A glutamate on a helix of the target, a SnoaL-like domain-containing protein from Phyllobacteriaceae, stood out among the nonpolar side chains of the site where a 123-residue nanobody was modelled. All structures and outcomes here came from computation, and none from an experiment.

Target sequence: MKLTRRAVTAASGGLLVAPATAWGAASDTELRRELEAAVEAFFAGWASGDWSAFLDRCDETMTFQFPVGEQRGRHEPPNGKRALAAWTAAHKAQGNRITESIVDLKLFASDWIIICDRGSGTIGGGPYTGLHALFMRAGPTGRLIEFREYFGDIAT

Starting nanobody, numbered sequentially rather than by an antibody scheme: QVQLVESGGGLVQAGGSLRLSCAASGATSSLQSMTWFRQAPGKEREFVAAVNLIFGSTTYLPSVKGRFTISRDNAKNTVYLQMSSLKPEDTAVYYCGGSRNYRSISVESQDYWGQGTQVTVSS

In silico complex, binder last:
């Protein structure tokens, strides 16, 4: 025979979650807005080749990585933002553009935004279409402290 | 399939205001952007204002920024263009475009078009 569950005290959970509320997607409209703006700036950088708005949203203490694939690597602070800036500069210099984006998924999880999209454009002088999963995490100031991306080509 | 229907056009004196509506119906969950364009006689259709439906951000033609406001009512699947301080050069047929691409603000990238609504601004 199982005992009846005790009543759960809700009041104490609210106070202990105050810092998590600052990071939670459901309870922090400003954090959510900052994360969305960072994704939009990232897509705008791909479309125009002007990455300055995106890089301005990146914290100096950020981590940047591609966890898998031919370009895999993890760049810890203080090299994270520097590596990201170099990556964006290389794409700009090569004239690479991703100008079409179809967003298949947008999720918030705590202080993260997750975007899955299908992007199309021109990479290396030829047509490109790829599937991407973007993970961006905001720090206390609303600037990105982590950016990671998983991507794959659609072979055709 | 998505259908777009514009309304709210008409004749207005210079300095006046109008609100255009674009009602979307059908498979509206596939839309990621909605955009107002306009076409004056003898000219090509031009971008006026857009709202992306994924992030809610808006973009404006520089010459209308501060005078026109694009907004949406998600419950009604409707996008509005509030036009203020209207000038004779704003006279055009105004078209609503819809796209499955959240960044799509060009005429060529629209997947769906409304039939247009005439706006005439008299001096």
């Amino acid at each position: 025979m199982k005992l009846t569950r005790r009543a759960v005290t809700a009041a104490s959970g609210g106070l202990l979650v105050a810092p998590a509320t600052a990071w939670g997607a459901a309870s922090d409209t400003e954090l959510r807005r900052e994360l969305e703006a960072a994704v939009e700036a990232f897509f705008a950088g791909w479309a125009s080749g002007d990455w300055s708005a995106f890089l301005d949203r990146c914290d100096e203490t950020m981590t940047f990585q591609f966890p898998v694939g031919e370009q895999r690597g993890r760049h810890e602070p203080p090299n994270g933002k520097r590596a990201l800036a170099a990556w964006t500069a290389a794409h700009k210099a090569q004239g690479n553009r991703i100008t079409e984006s179809i967003v298949d998924l947008k999720l918030f999880a705590s202080d993260w935004i997750i975007i899955c999209d299908r992007g199309s454009g021109t990479i290396g002088g030829g047509p490109y279409t790829g599937l991407h999963a973007l993970f961006m995490r905001a720090g206390p100031t609303g600037r990105l402290i982590e950016f990671r991306e998983y991507f794959g080509d659609i072979a055709t | 399939q998505v259908q777009l229907v514009e309304s709210g056009g008409g004749l207005v004196q210079a300095g006046g205001s109008l609100r255009l509506s674009c009602a979307a119906s059908g498979a509206t969950s596939s839309l990621q952007s909605m955009t107002w364009f306009r076409q004056a006689p003898g000219k090509e259709r031009e971008f006026v204002a857009a709202v992306n439906l994924i992030f809610g951000s808006t973009t404006y033609l520089p010459s209308v920024k501060g005078r026109f406001t694009i907004s949406r009512d998600n419950a009604k699947n409707t996008v509005y263009l509030q036009m203020s301080s209207l000038k004779p050069e704003d006279t055009a047929v105004y078209y609503c475009g819809g796209s499955r691409n959240y960044r799509s603000i060009s005429v060529e990238s629209q997947d769906y078009w409304g039939q247009g609504t005439q706006v005439t601004v008299s001096s």

That glutamate, E40, began with hydrogen bonds to the binder's N52 and S57 in CDR2, while CDR1 and CDR3 met the target strand from E100 to V103. Each candidate was made from the template, meaning the best design so far.

## Candidate 1: I54L and F55I

Swapping in I54L and F55I gave a large predicted regression from the template. In CDR2, I54 had rested on target V103, its backbone hydrogen-bonded to target K106, and F55 had nestled among target E36, V39, E40, F43, K106 and I115. The candidate could not be placed reliably. Isoleucine probably could not fill the ring's space, though neither swap was tested alone.

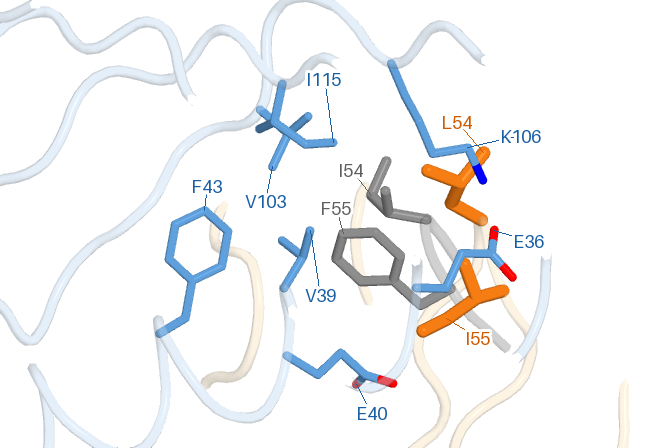
F55I and I54L laid onto the template's pose near target V39, F43 and V103, with old side chains gray, new ones orange and target residues blue. Dashes in these pictures mark polar contacts in a single prediction; the text goes by what most predictions agree on, which may be fewer bonds.

## Candidate 2: Y102F and S109N

Introducing Y102F and S109N left predicted binding about the same, and the template stayed. In CDR3, F102 kept the tyrosine's contacts with target F43, S101 and V103, including the backbone-to-backbone hydrogen bond with S101, so the hydroxyl seemed dispensable here. Binder position 109 made no lasting contact either way, and binder N101 lost its hydrogen bond to target E100.

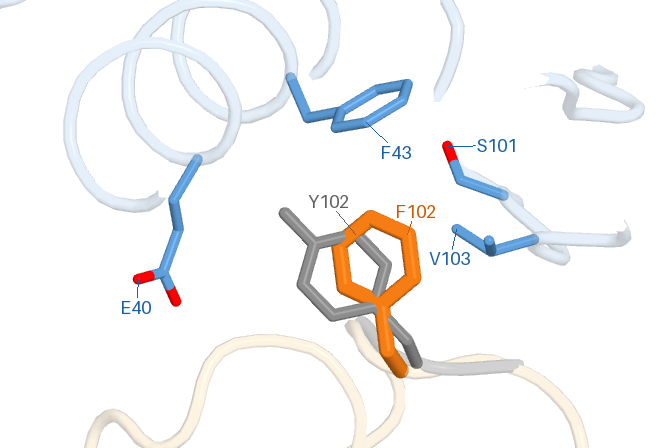
Y102F beside target E40, F43, S101 and V103.

## Candidate 3: S57N and R100I

Computed binding for S57N with R100I was far weaker. Binder S57 had hydrogen-bonded to target E40, while R100 in CDR3 had only grazed target I102. No dependable pose emerged. Asparagine may have been too long for serine's place, or losing a positive charge may have hurt near this acidic site.

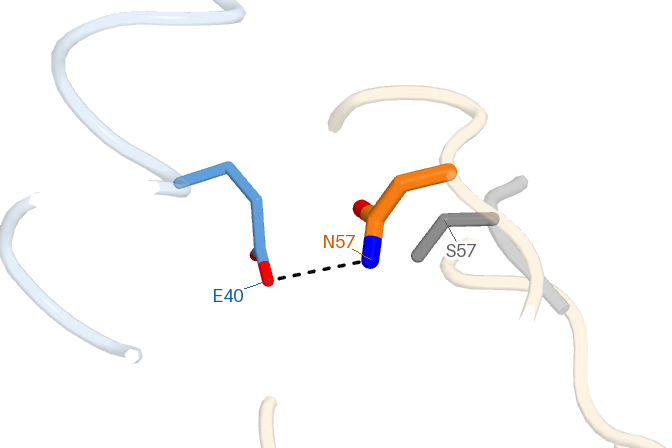
S57N beside target E40.

## Candidate 4: Q32L and S57N

The pair Q32L and S57N fell far below the template in the prediction. Q32 in CDR1 had lain against target I102 and V103 and hydrogen-bonded to the latter's backbone, which a leucine side chain cannot do. With binder S57 also replaced, two polar anchors may have gone, and the nanobody's placement became uncertain.

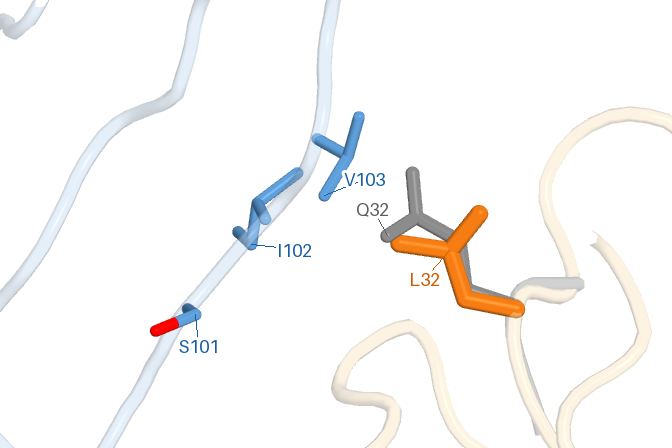
Q32L laid onto the template's pose beside target S101, I102 and V103.

## Candidate 5: S29D and D111N

Introducing S29D and D111N raised predicted binding, and both entered the template. Neither position, in CDR1 and CDR3 respectively, touched the target steadily before or after, and binder N101 lost its hydrogen bond to target E100. The contacts did not explain the gain.

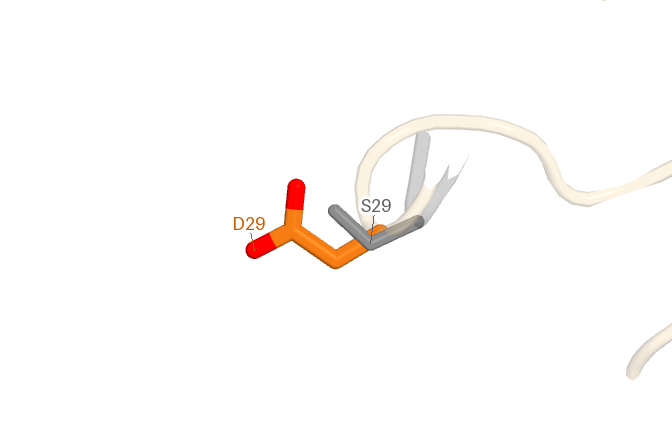
S29D, with no target residue near enough to draw.

## Candidate 6: Q32G and N101A

For Q32G with N101A, computed binding was weaker. Glycine gave up the binder's hold on target I102 and V103. Binder N101 had leaned on target E100 and hydrogen-bonded to the backbone of target S101, whereas alanine merely brushed target S101 and I102. Both shorter residues apparently loosened the grip on the strand.

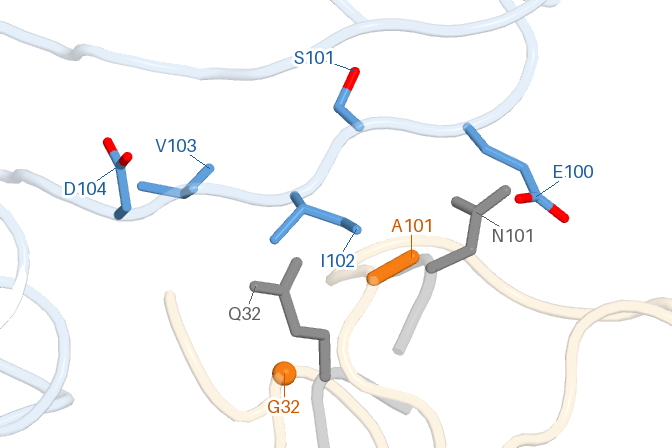
N101A and Q32G along target residues E100 to D104.

## Candidate 7: Q32I and R103F

Q32I with R103F marked a steep predicted decline from the template. Isoleucine could not supply binder Q32's side-chain hydrogen bond to the target backbone. R103 in CDR3 had only skimmed target F43, A44, A47, T99 and S101, but its charge may have mattered. No trustworthy pose remained to help separate these explanations.

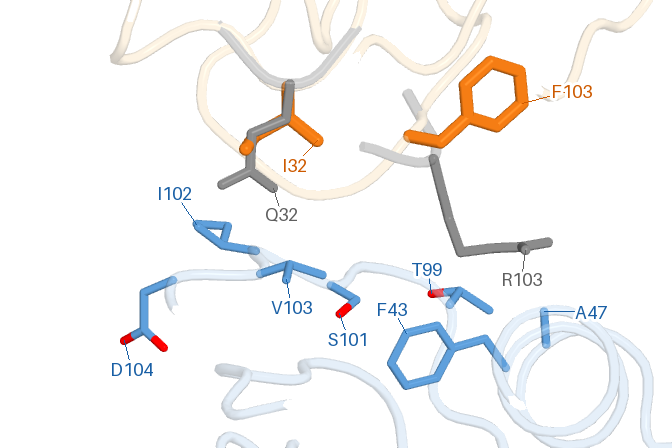
R103F and Q32I laid onto the template's pose near target F43, A47, I102 and V103.

## Candidate 8: Q32F and Y102L

Introducing Q32F and Y102L sharply lowered predicted binding and left the pose unresolved. The binder lost the amide that had bonded to target V103's backbone and the ring that had covered target F43, S101 and V103. Hydrophobic character alone seemed a poor substitute for that fit.

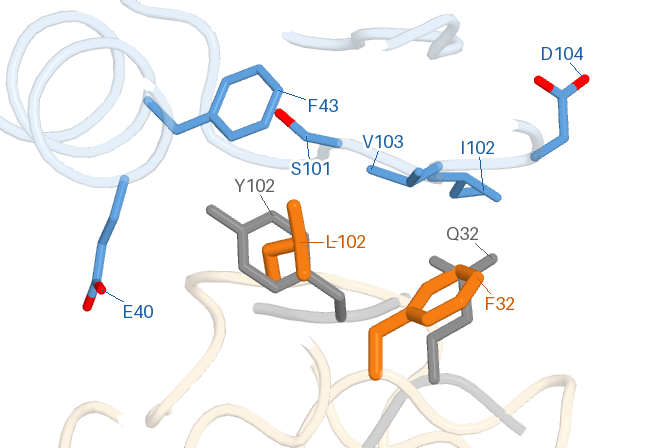
Y102L and Q32F near target F43, S101, I102 and V103.

## Candidate 9: N101I and S106K

Computed binding for N101I with S106K was tighter, and both CDR3 swaps were carried forward. Binder I101 still pressed on target E100, without asparagine's hydrogen bond to the strand, and the binder's new K106 lightly touched the same glutamate. Hydrogen bonds appeared from binder Y102 to target E40 and from binder S104 and S109 to target E100. The loop may have settled better, perhaps helped by lysine's charge, but neither swap could be credited alone.

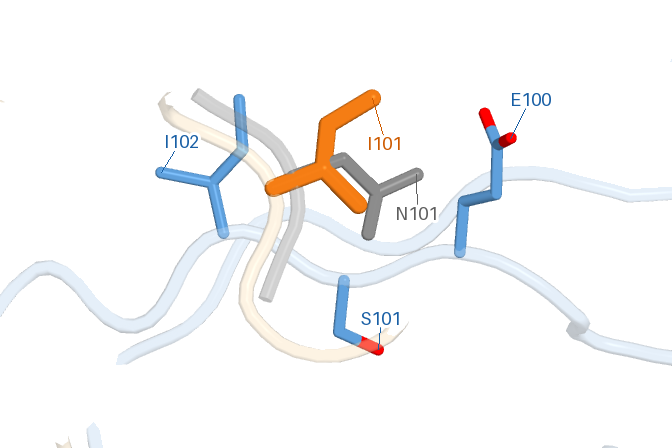
N101I beside target E100, S101 and I102.

## Candidate 10: D29Y and R103W

Against the new template, D29Y with R103W was a large predicted setback. Binder position 29 still made no steady contact. Binder R103 had by now settled against target F43, whereas tryptophan only grazed target A47, T99, E100 and S101, and binder N52 lost its hydrogen bond to target E40. The bulky ring may have unsettled the interface.

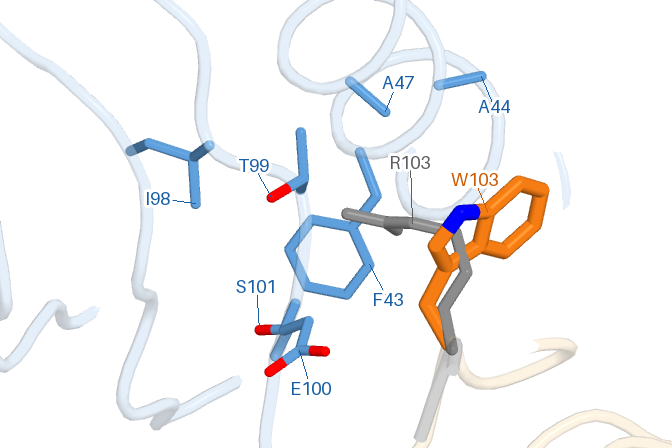
R103W near target F43, A47, T99, E100 and S101.

## Candidate 11: I54F and Y102F

Introducing I54F and Y102F greatly reduced predicted binding, with no credible placement. A ring at binder position 54 may have crowded target V103 and K106, where isoleucine had fitted. Y102F had been tolerated in candidate 2, but in this template the tyrosine hydrogen-bonded to target E40, so either swap could have contributed.

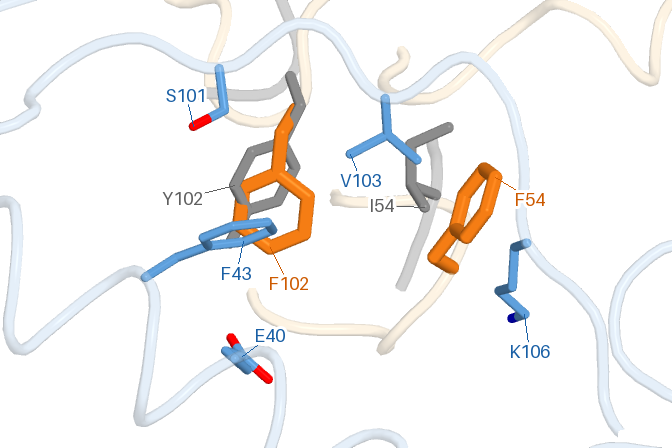
Y102F and I54F near target E40, F43, V103 and K106.

## Candidate 12: R103P and K106L

For the binder swaps R103P and K106L, computed binding was much weaker. The arginine had met target F43, and the lysine had brushed target E100. The pose became doubtful, possibly because proline constrained CDR3 or because two positive charges disappeared near the target's glutamates.

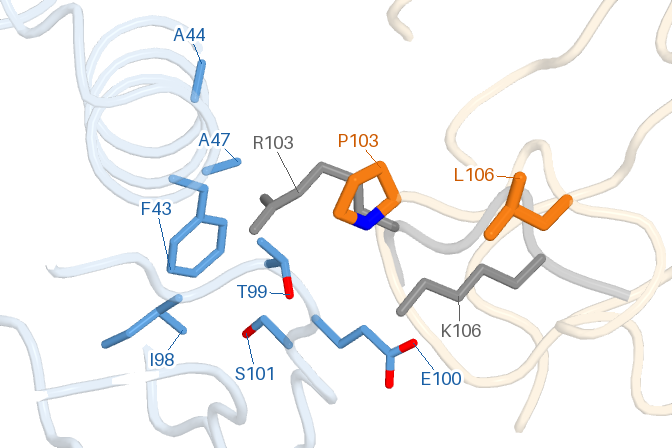
Binder swaps R103P and K106L near target F43, A47 and E100.

## Candidate 13: I101D and R103D

I101D with R103D was a severe predicted regression, and no firm pose was found. Binder I101 had lain on target E100, and binder R103 on target F43. Aspartates there would face a like charge and a nonpolar ring, both plausibly unfavorable.

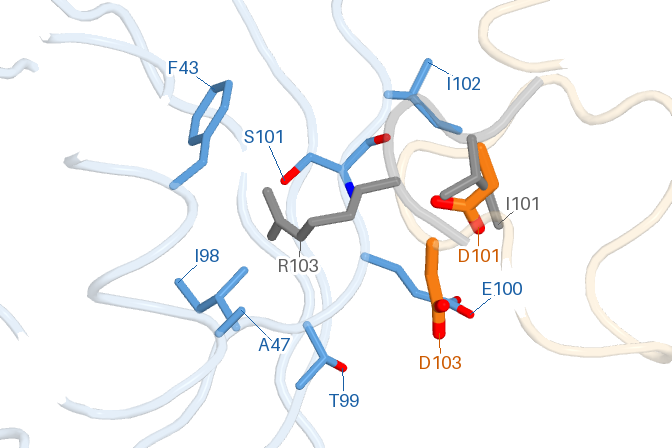
R103D and I101D laid onto the template's pose near target F43, E100 and S101.

## Candidate 14: N52S and S109N

Introducing N52S and S109N raised predicted binding, making this the template. Binder S52 gave up asparagine's hydrogen bond to target E40, and binder N109 only skimmed target E100, where serine had bonded. Binder F55 gained contact with target V103 as binder Y102 lost it, and the hydrogen bonds from binder Y102 to target E40 and binder S104 to target E100 vanished. These changes, mostly losses, did not account for the improvement.

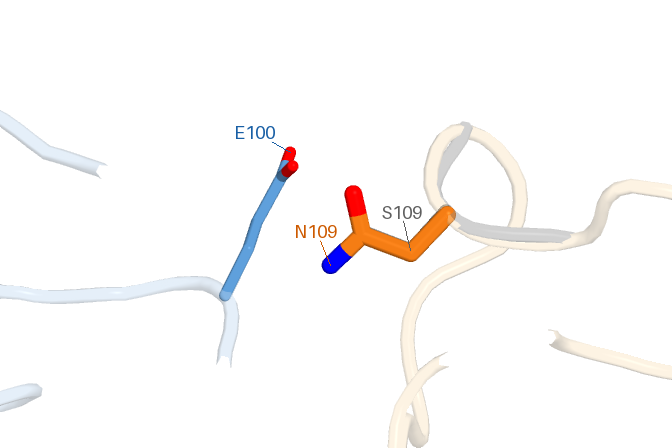
S109N beside target E100, with the old binder laid onto the new pose.

## Candidate 15: I54F and R103K

Computed binding for I54F with R103K was far weaker, and the placement unreliable. Binder R103 now barely reached target E40, and lysine preserved its charge. Suspicion therefore fell again on a ring crowding target V103 from binder position 54, although arginine's shape may also have mattered.

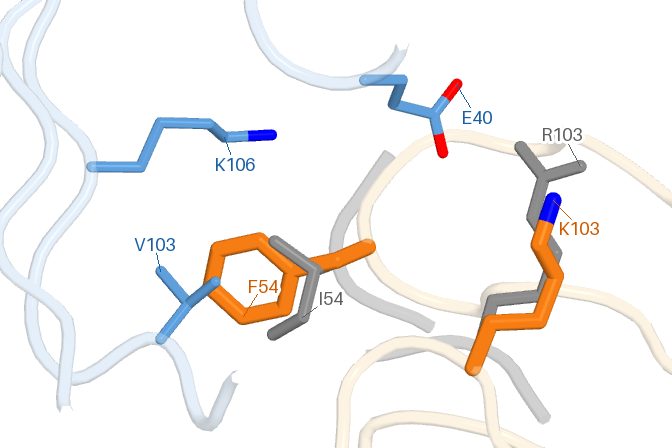
I54F and R103K near target E40, V103 and K106.

## Candidate 16: F55H and R103K

F55H with R103K dropped far behind the template in the prediction, without a settled pose. Binder F55 had sat among target E36, V39, E40, F43, V103 and I115. The smaller, more polar histidine probably suited that largely nonpolar pocket poorly, but its effect could not be separated from that of R103K.

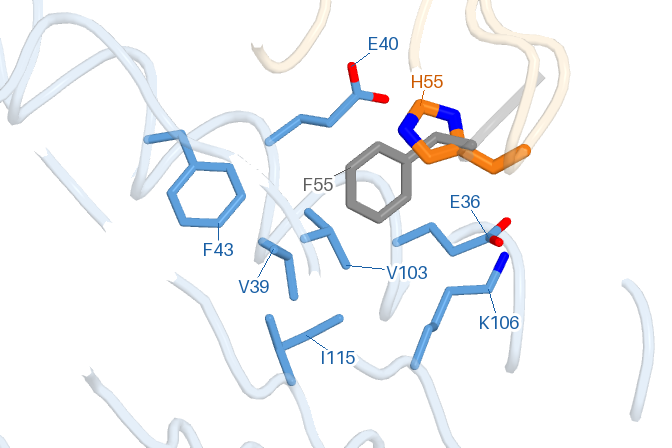
F55H laid onto the template's pose among target V39, F43, V103 and I115.

## Candidate 17: S57N and R100Y

Introducing S57N and R100Y lowered predicted binding drastically and left no convincing pose. Binder R100 had made only glancing contact with target I102, while binder S57 had hydrogen-bonded to target E40. S57N had now fared badly with three different partners, suggesting that the short hydroxyl side chain suited this spot.

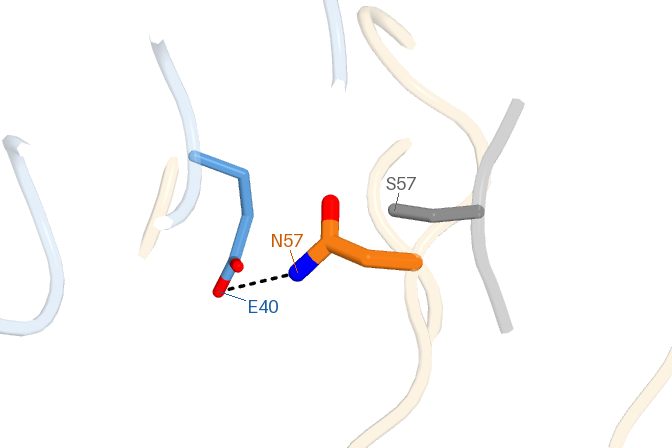
S57N next to target E40.

## Candidate 18: F55Y and Y102L

For F55Y with Y102L, computed binding was much weaker and the pose indeterminate. Both original binder rings had touched target E40 and F43. Tyrosine may have pushed a hydroxyl into the pocket by target V39 and I115, while leucine lacked the flat face that had met target F43.

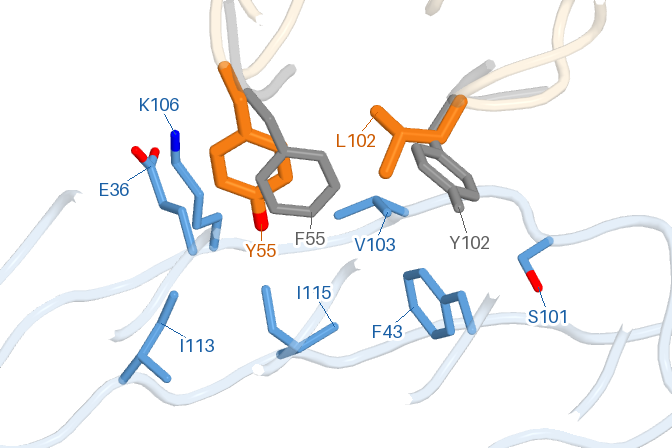
F55Y and Y102L laid onto the template's pose near target E36, F43, S101 and I115.

## The final design and what the target favored

Candidate 14 was the best overall, carrying S29D, N52S, N101I, S106K, S109N and D111N. Its predicted binding was far better than the starting design's, with moderate confidence in the modelled interface.

Final sequence: QVQLVESGGGLVQAGGSLRLSCAASGATDSLQSMTWFRQAPGKEREFVAAVSLIFGSTTYLPSVKGRFTISRDNAKNTVYLQMSSLKPEDTAVYYCGGSRIYRSIKVENQNYWGQGTQVTVSS

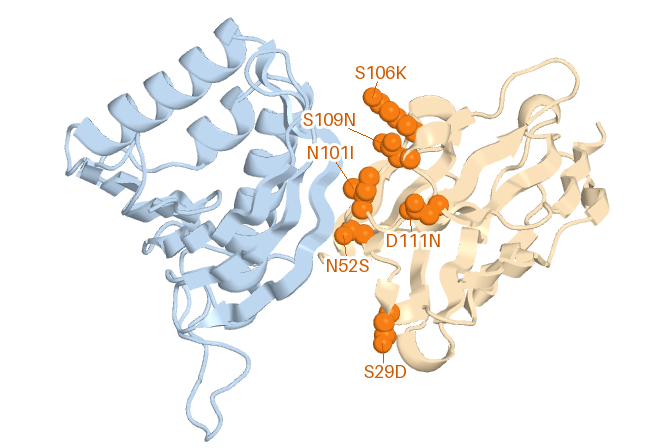
The whole final complex, with the target pale blue, the binder pale orange and side chains that differ from the start as orange spheres.

Because swaps came in pairs, preferences at single positions remained inferences. The predictions favored a binder with aromatic rings against target F43, supplied by F55 and Y102, and with the branched I54 on target V103. They also favored polar anchors: the amide of binder Q32 on target V103's backbone, the small hydroxyl of binder S57 on target E40, and backbone hydrogen bonds from binder I54 and Y102 to target K106 and S101. Binder I101 lay well along target E100 and S101, and every improved design kept the binder's R100 and R103.

The changes to avoid, by the same predictions, were removing the binder's amide at 32, adding a ring at 54, putting an aliphatic or more polar residue at 55, and using asparagine at 57 or leucine at 102. Replacing either CDR3 arginine or placing acidic side chains near target E100 also accompanied large predicted losses.